Client: The site on my target, a death domain-containing protein from Amphimedon queenslandica, features a lysine at the end of a helix, offering both a charged tip and a greasy stem.

The target sequence is: MAEGHQLNTYIRDLNTVLSNLSHFPKDKWRSFGLEAGLYEPTLSAIEANHRGDVEGCFRECVSLWLKKKDGVDKKGAPTWLRLGDILEEIGEKDLADEIRRHG

My starting minibinder, 83 residues long, is: SMSPEDLYLYEYNLDFLAMLREDAEEIREEIRENREEIEENRQQGGSQQEQQELEQEQQELQQNLQNTLRWIQEAKQKIAQLA

Computed backbone of the complex, before any changes:
């Protein structure tokens, strides 16, 4: 697990992040993307690609965040601590506390 | 002709496809490097626990590659639908 290090963009890091977010309410994927720093056109493209498949939408949000799409790293590098901050801002405080223990 | 929305999705998926192809290439390199570590550990009498950890990592890397290749095909299909 990366402890305070920038998360890698390839699939191994994505699977690790997703497994630790298994309890995240995926219908909040758009809120997650907005807080992470993704632009509205990006979120619309994600929705168009998955058409209500919230699992696919959330997976793509996390993937793009790790790849720093839209310059999301200007709001903070994609670290476990940053992930916890995003989760807290969108109302997932218990999960945020768990996620930050990885950082 | 493409609507502005379709053009945006086309360009979005082109960029995403490029990113996924880079990921797949990196995973393939990690698979190769991990195979070398498995062989070196076996030849040098490394611990059985370390061998198991390396082989488990190999399985995870193969799974990650398959997931990435699947997403590449999905992106290619979306591009084809919009072209």
């Amino acid at each position: 697990m990366a402890e305070g290090h920038q998360l890698n963009t390839y699939i191994r890091d994505l699977n690790t992040v997703l497994s630790n977010l298994s309890h995240f309410p995926k219908d909040k994927w758009r809120s997650f993307g907005l807080e992470a720093g993704l632009y509205e056109p990006t979120l619309s493209a994600i929705e168009a690609n998955h058409r209500g498949d919230v699992e696919g939408c959330f997976r793509e949000c996390v993937s793009l965040w790790l790849k720093k799409k839209d310059g999301v790293d200007k709001k903070g590098a994609p670290t476990w601590l940053r992930l916890g901050d995003i989760l807290e801002e969108i109302g997932e405080k218990d999960l945020a506390d768990e996620i930050r223990r990885h950082g | 002709s493409m609507s502005p929305e379709d053009l945006y999705l086309y360009e979005y998926n082109l960029d995403f496809l490029a990113m996924l192809r880079e990921d797949a290439e990196e995973i393939r390199e990690e698979i190769r490097e991990n195979r070398e570590e498995i062989e070196e550990n076996r030849q040098q009498g490394g611990s059985q626990q370390e061998q198991q950890e390396l082989e488990q990592e190999q399985q995870e890397l193969q799974q990650n590659l398959q997931n990435t290749l699947r997403w590449i095909q999905e992106a290619k299909q979306k591009i084809a639908q919009l072209a």

How do they meet?

Consultant: That lysine is the target's Lys67, touched by Met19 and Asp23 on the binder's first helix. Earlier on that helix, Tyr8, Leu9 and Tyr12 gather around target Ala45. The second helix lays Trp71 against target Ile11, Leu14 and Arg59. All structures here are model-generated, and the binding effects are predicted from them, not measured.

Client: Would the binder mutation p.Met19Tyr be a step backward?

Consultant: No, a predicted step forward, so this variant becomes the reference, the design we build on and compare against. Methionine rests on target Lys67 alone, whereas tyrosine also covers Leu64, plausibly because a broad ring can span both nonpolar surfaces. The binder shifts, and its Glu22 gains a salt bridge to target Lys67.

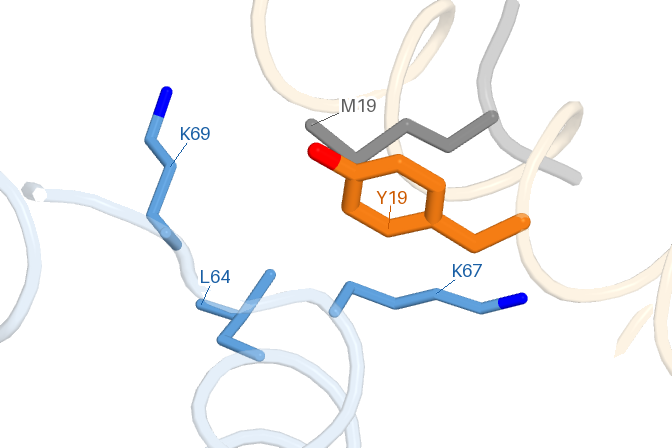
Binder p.Met19Tyr, with the old side chain in gray, the new in orange, and target Leu64, Lys67 and Lys69 in blue. Each close-up shows one of several predicted models, with close polar atoms joined by dashes; the text goes by what most predictions agree on, which may be fewer bonds.

Client: Does p.Ile27Val/p.Glu74Val impair binding?

Consultant: Yes, predicted binding is impaired, and the reference stays. On the first helix, position 27 trades a faint touch of target Asn15 for packing on Ile11. On the second, valine cannot keep Glu74's salt bridge to target Arg59. That loss may matter, but the mutations come together and the pose also moves.

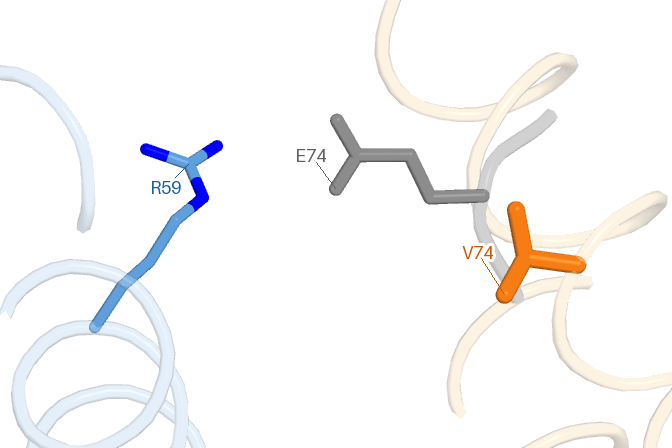
Binder p.Glu74Val beside target Arg59.

Client: Is p.Glu11Phe/p.Phe16Leu harmful or helpful?

Consultant: Helpful, the prediction says, and both first-helix mutations are carried forward. Position 11 has no steady target contact before or after. Phe16 lies against target Glu60 and Ser63, while the smaller leucine keeps only Glu60. These contacts don't explain the gain.

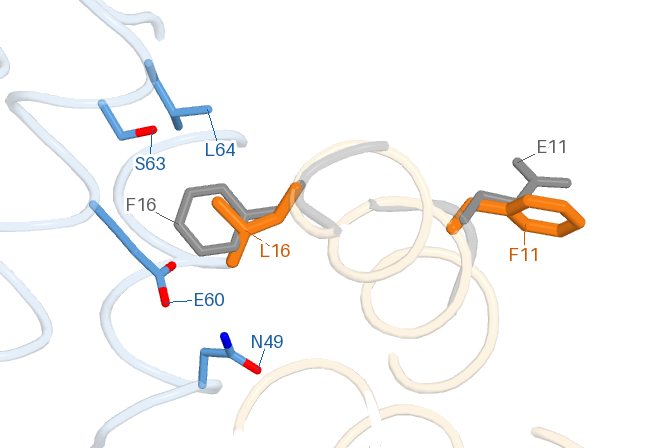
Binder p.Glu11Phe/p.Phe16Leu with target Asn49, Glu60, Ser63 and Leu64.

Client: Does p.Asn64Tyr/p.Lys78Thr reduce binding?

Consultant: Yes, it reduces modelled binding, so neither is kept. Tyr64 adds target Ile11 to its position's contact with Asn15, but the short Thr78 hardly reaches target Asn49, where lysine packs. Binder Asn67 and Thr68 lose their hydrogen bonds to target Asn15, suggesting that the second helix sits less comfortably.

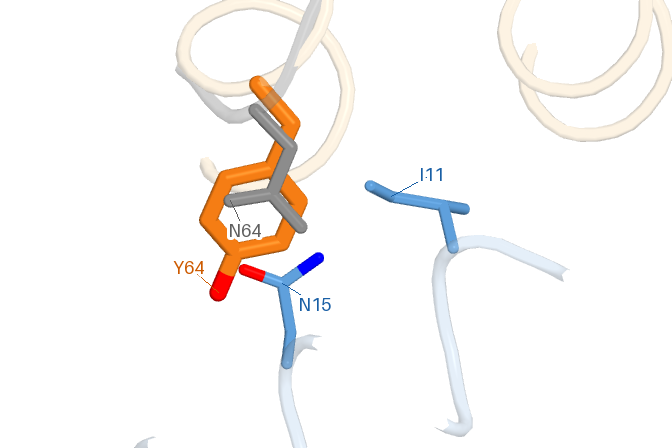
Binder p.Asn64Tyr near target Ile11 and Asn15, with the old binder overlaid on the new pose.

Client: Would p.Glu22Tyr be a step backward?

Consultant: Yes, predicted binding worsens, and the reference stands. Binder Glu22 pairs with target Lys67, whereas the uncharged tyrosine finds no lasting partner. The missing salt bridge is a likely cause, although the second helix also loses hydrogen bonds to target Asn15.

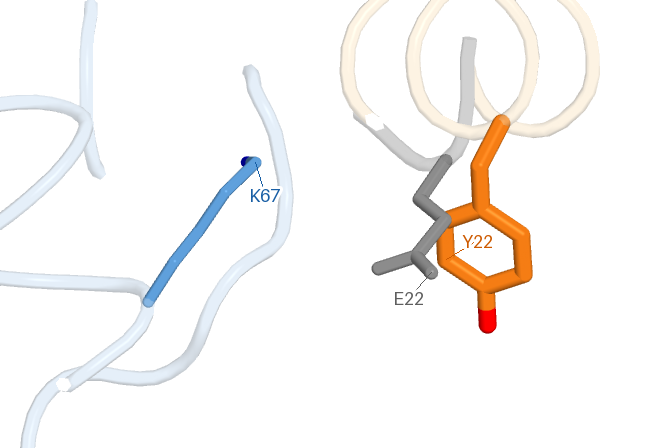
Binder p.Glu22Tyr beside target Lys67.

Client: Does p.Lys78Leu impair binding?

Consultant: Yes, binding is predicted to suffer, so lysine stays. Both side chains pack against target Asn49 from late in the second helix, leaving no obvious local explanation. The cost may lie elsewhere: binder Leu16 leaves target Glu60, and binder Thr68 and Trp71 lose contacts with target Asn15.

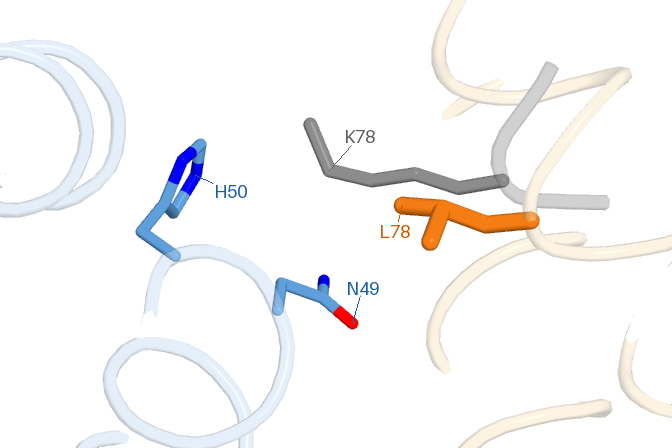
Binder p.Lys78Leu with target Asn49 and His50.

Client: Is p.Asp23Phe/p.Glu30Met harmful or helpful?

Consultant: Very helpful, by prediction, and this becomes the reference. Phe23 gives up aspartate's salt bridge to target Lys67 and nestles among Leu14, Ser63, Leu66 and Lys67. Further along the first helix, Met30 lies on target Arg12 and Asp13, where glutamate has no stable contact. Binder Asp15 and Glu33 also gain salt bridges to target Lys69 and Arg12, respectively. Burying nonpolar surface probably outweighs the lost charge pair, though neither mutation can take sole credit.

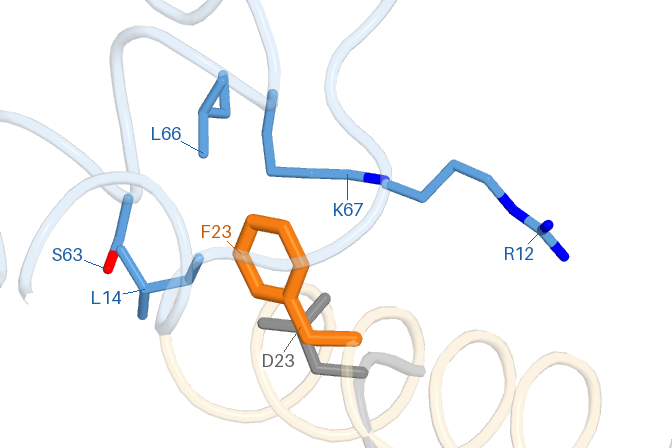
Binder p.Asp23Phe with target Arg12, Leu14, Ser63, Leu66 and Lys67.

Client: Does p.Leu14Arg/p.Trp71Asp reduce binding?

Consultant: Yes, computed binding falls sharply, and both are dropped. Binder position 14 has no steady contact either way. Trp71 spreads across target Leu14, Asn15, Leu18 and Arg59, while aspartate, in a shifted pose, pairs with Arg59 and Lys67 and hydrogen-bonds to Ser63. Those polar links seem a poor substitute for the large ring, and binder Tyr12 loses packing too.

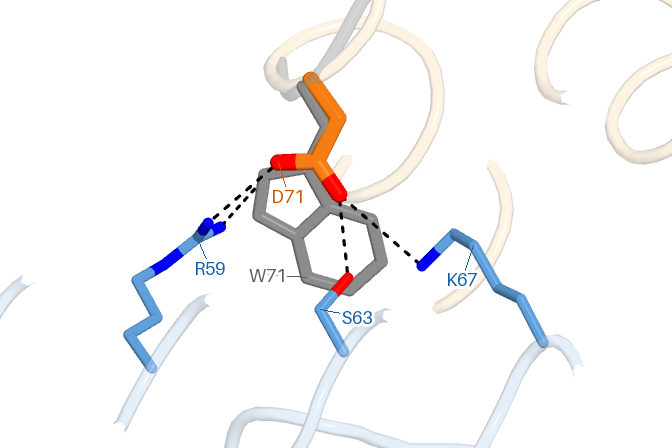
Binder p.Trp71Asp near target Arg59, Ser63 and Lys67, with the old binder overlaid on the new pose.

Client: Would p.Phe23His/p.Glu26Pro be a step backward?

Consultant: Yes, a large predicted one, so the reference holds. The more polar His23 leaves phenylalanine's patch for target Thr9, Tyr10 and Ile11 as the binder moves. Pro26 touches target Tyr10 but loses glutamate's salt bridge to Arg12. Proline also lacks a backbone hydrogen-bond donor and may distort the first helix.

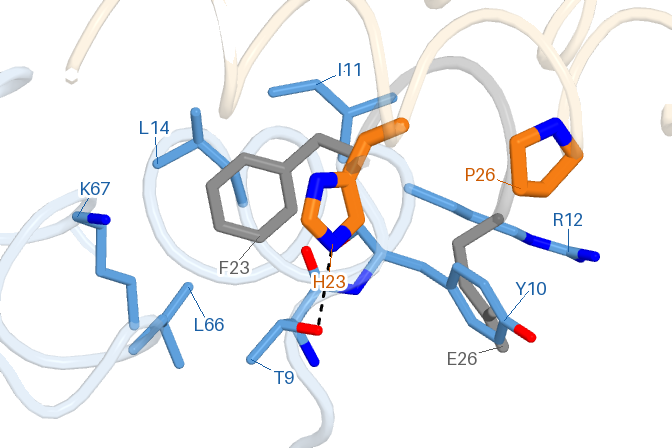
Binder p.Phe23His/p.Glu26Pro with target Thr9, Tyr10, Ile11, Arg12, Leu14, Leu66 and Lys67.

Client: Does p.Glu26Asp/p.Glu74Asn impair binding?

Consultant: Yes, severely in the model, and neither is adopted. Asp26 keeps the charge but is one carbon shorter, losing target Arg12 and only grazing Tyr10. Neutral Asn74 loses the salt bridge to target Arg59, and the pose shifts. Reach and charge may both matter for holding these arginines.

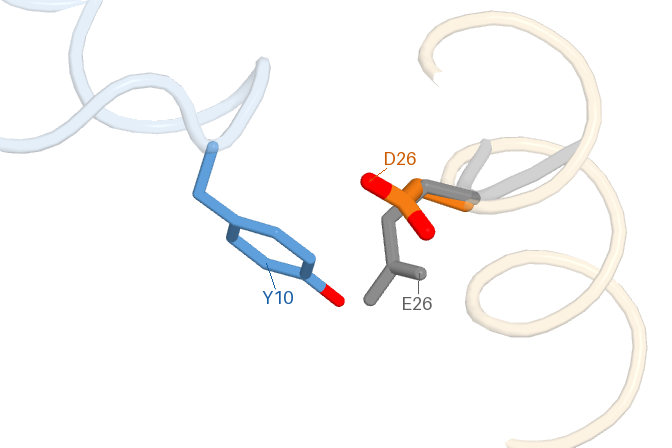
Binder p.Glu26Asp near target Tyr10, with the old binder overlaid on the new pose.

Client: Is p.Leu9Tyr/p.Asn64Thr harmful or helpful?

Consultant: Very harmful, the prediction suggests, so we keep the reference. There, binder Leu9 rests on target Ala45 and Ala48, and binder Asn64 hydrogen-bonds to target Asp13 and, through backbone, Asn15. The variant cannot be placed reliably, so crowding by tyrosine or lost bonding by threonine remains conjecture.

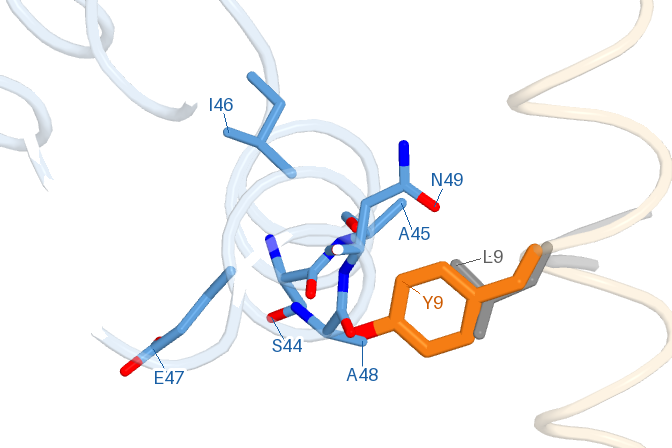
Binder p.Leu9Tyr, superimposed on the earlier design's pose, with target Ser44 through Asn49.

Client: Does p.Glu26Ala/p.Lys78Leu reduce binding?

Consultant: Yes, predicted binding drops steeply, and the pair is set aside. Ala26 loses both the packing and the salt bridge with target Arg12. Leu78 still touches target Asn49 but cannot make lysine's hydrogen bond to its backbone. Since p.Lys78Leu alone is unfavorable on an earlier reference, both mutations may contribute.

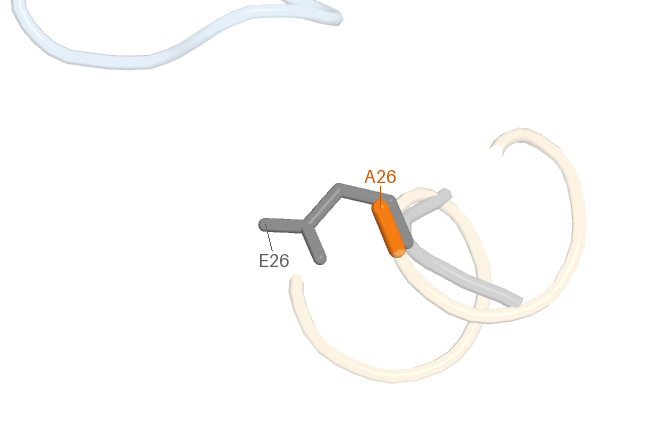
Binder p.Glu26Ala, with the old binder overlaid on the new pose and no target residue near enough to draw.

Client: Would p.Ile27Leu/p.Leu61Tyr be a step backward?

Consultant: No, more like standing still in predicted binding, and the reference is unchanged. Leu27 packs against target Asp13 just as isoleucine does. On the second helix, position 61 goes from brushing that aspartate to no regular contact. A conservative swap and a peripheral one seem to be tolerated together.

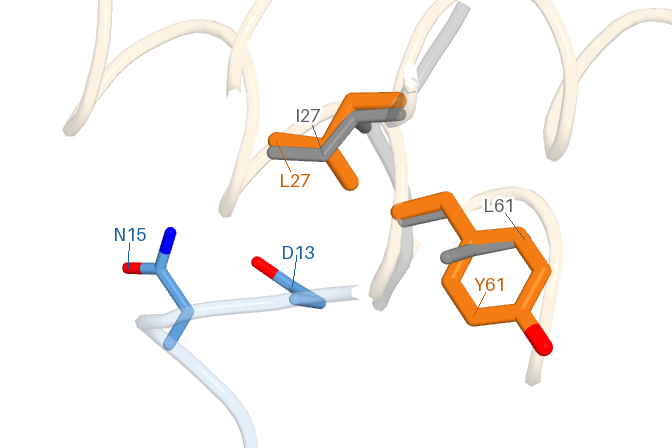
Binder p.Ile27Leu/p.Leu61Tyr with target Asp13 and Asn15.

Client: Does p.Met30Glu/p.Trp71Asp impair binding?

Consultant: Yes, modelled binding is greatly impaired, so neither stays. Glu30 exchanges methionine's packing on target Arg12 and Asp13 for a salt bridge to Arg12. Asp71 again replaces tryptophan's broad contact with polar links to target Arg59, Ser63 and Lys67. Both Asp71 variants shift and loosen binder Tyr12, which points toward the missing tryptophan without isolating it.

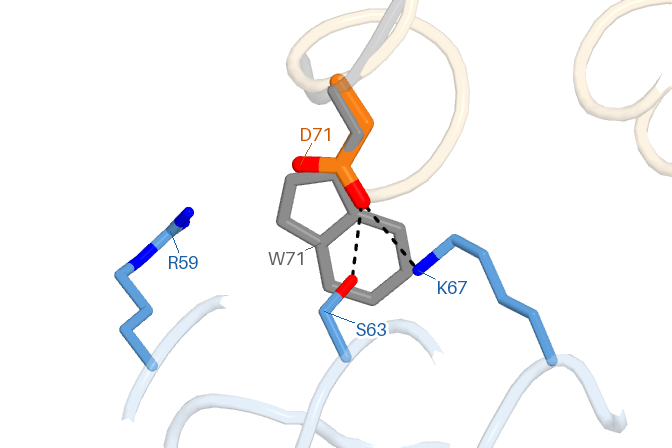
Binder p.Trp71Asp with target Arg59, Ser63 and Lys67, the old binder superimposed on the new pose.

Client: Is p.Tyr12Thr harmful or helpful?

Consultant: Predicted to be very harmful, so tyrosine remains. From the first helix, its ring contacts target Ala45, Ile46, Glu60 and Leu64, and it hydrogen-bonds to Glu60. With threonine, no trustworthy arrangement emerges. This single mutation suggests an anchor that a small side chain cannot replace, even one with a hydroxyl.

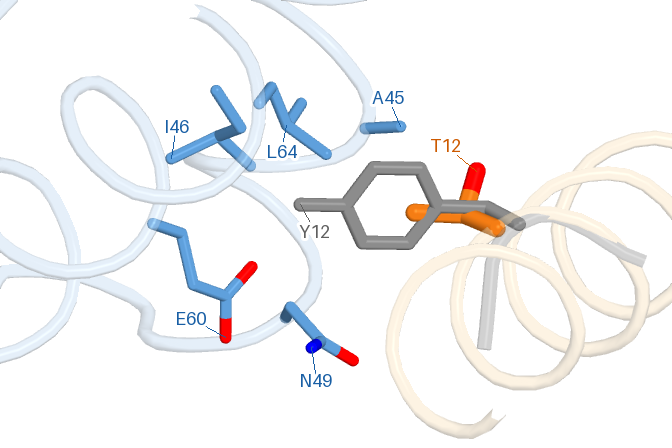
Binder p.Tyr12Thr, superimposed on the earlier design's pose, with target Ala45, Ile46, Asn49, Glu60 and Leu64.

Client: Does p.Glu26Trp/p.Trp71Leu reduce binding?

Consultant: Yes, a large reduction is expected, and the reference stands. The variant removes the acid paired with target Arg12 and shrinks the side chain covering target Leu14, Asn15, Leu18 and Arg59. Its placement is too uncertain to describe new contacts or divide the blame.

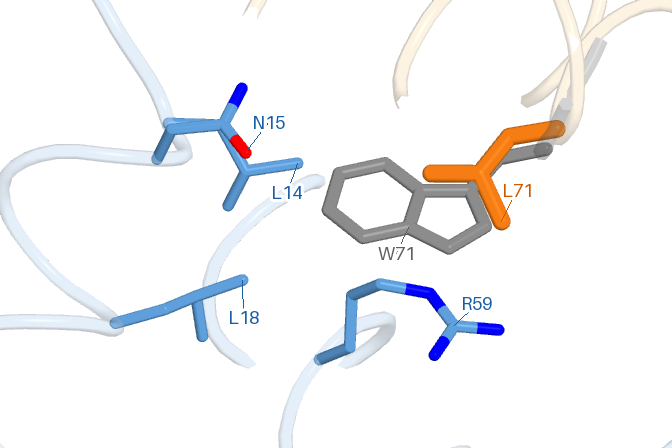
Binder p.Trp71Leu, superimposed on the earlier design's pose, with target Leu14, Asn15, Leu18 and Arg59.

Client: Would p.Leu20Tyr/p.Glu57Asn be a step backward?

Consultant: Yes, computed binding worsens, so neither is retained. Leu20 only skims target Leu14 and Ser63, whereas tyrosine packs on Leu14 and hydrogen-bonds to Arg59. Binder position 57 has no steady partner in either form. Binder Asn64 loses packing on target Asp13, but the contacts don't clearly explain the decline.

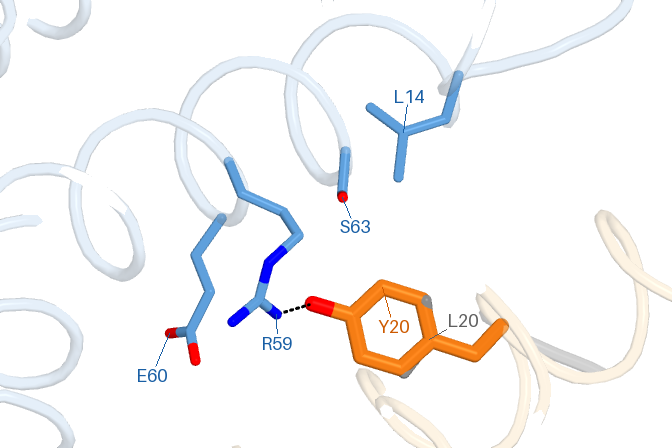
Binder p.Leu20Tyr with target Leu14, Arg59, Glu60 and Ser63.

Client: Does p.Met30Glu/p.Asn64Asp reduce binding?

Consultant: Yes, it greatly reduces predicted binding, and both are discarded. In the reference, Met30 packs against target Asp13 and Asn64 hydrogen-bonds to it. The variant instead brings a negative charge from each helix close to that aspartate, making repulsion a likely cause. Binder Glu26 also switches its salt bridge from target Arg12 to Lys67.

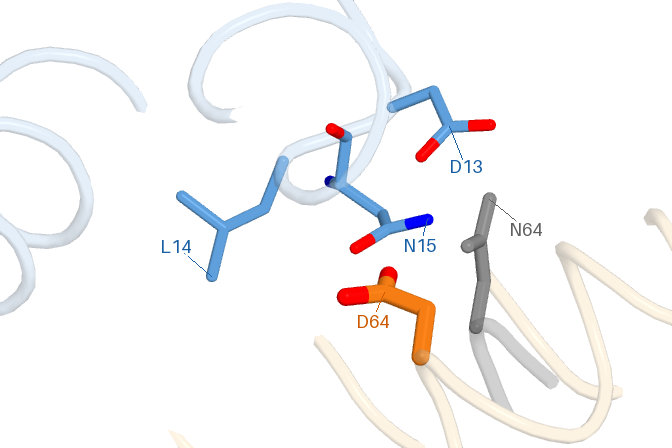
Binder p.Asn64Asp with target Asp13, Leu14 and Asn15.

Client: Which design comes out best overall?

Consultant: The one carrying p.Glu11Phe/p.Phe16Leu/p.Met19Tyr/p.Asp23Phe/p.Glu30Met. It is predicted to bind far better than the start, with a confidently modelled interface.

Its sequence is: SMSPEDLYLYFYNLDLLAYLREFAEEIREMIRENREEIEENRQQGGSQQEQQELEQEQQELQQNLQNTLRWIQEAKQKIAQLA

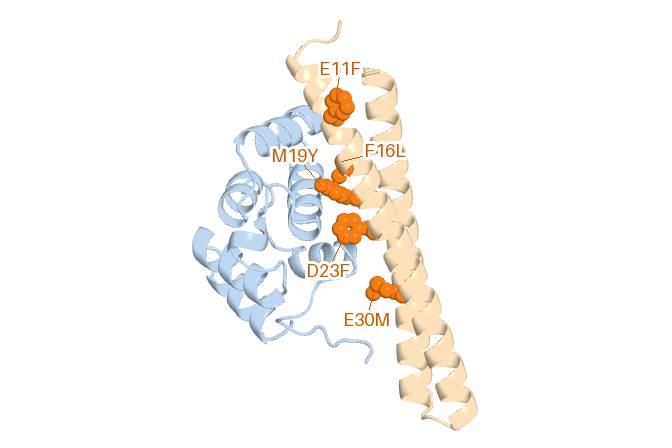
The whole final complex, with the target in pale blue, the binder in pale orange, and side chains that differ from the start as orange spheres.

Client: What does this target want from a binder?

Consultant: The predictions favor an aromatic core spread over two helices. Binder Tyr12 sits among target Ala45, Ile46, Glu60 and Leu64, and binder Tyr19 spans target Leu64 and Lys67. Binder Phe23 covers the patch around target Leu14 and Leu66, while binder Trp71 lies over target Leu14, Leu18 and Arg59. The evidence is most direct for the two tyrosines, since those positions are each changed alone.

Around that core, they favor long acidic side chains, with binder Glu22, Glu26 and Glu74 meeting target Lys67, Arg12 and Arg59, respectively. Near target Asp13 and Asn15, the preference is for neutral partners: methionine at binder position 30, isoleucine or leucine at 27, and hydrogen bonding from Asn64, Asn67 and Thr68. Lysine is preferred to leucine at binder position 78, beside target Asn49.

They argue against shrinking the aromatic anchors, shortening or neutralizing those glutamates, putting proline within the first helix, and placing acids beside target Asp13. Much of this rests on paired mutations, and a new contact is no guarantee of better predicted binding when existing ones are lost.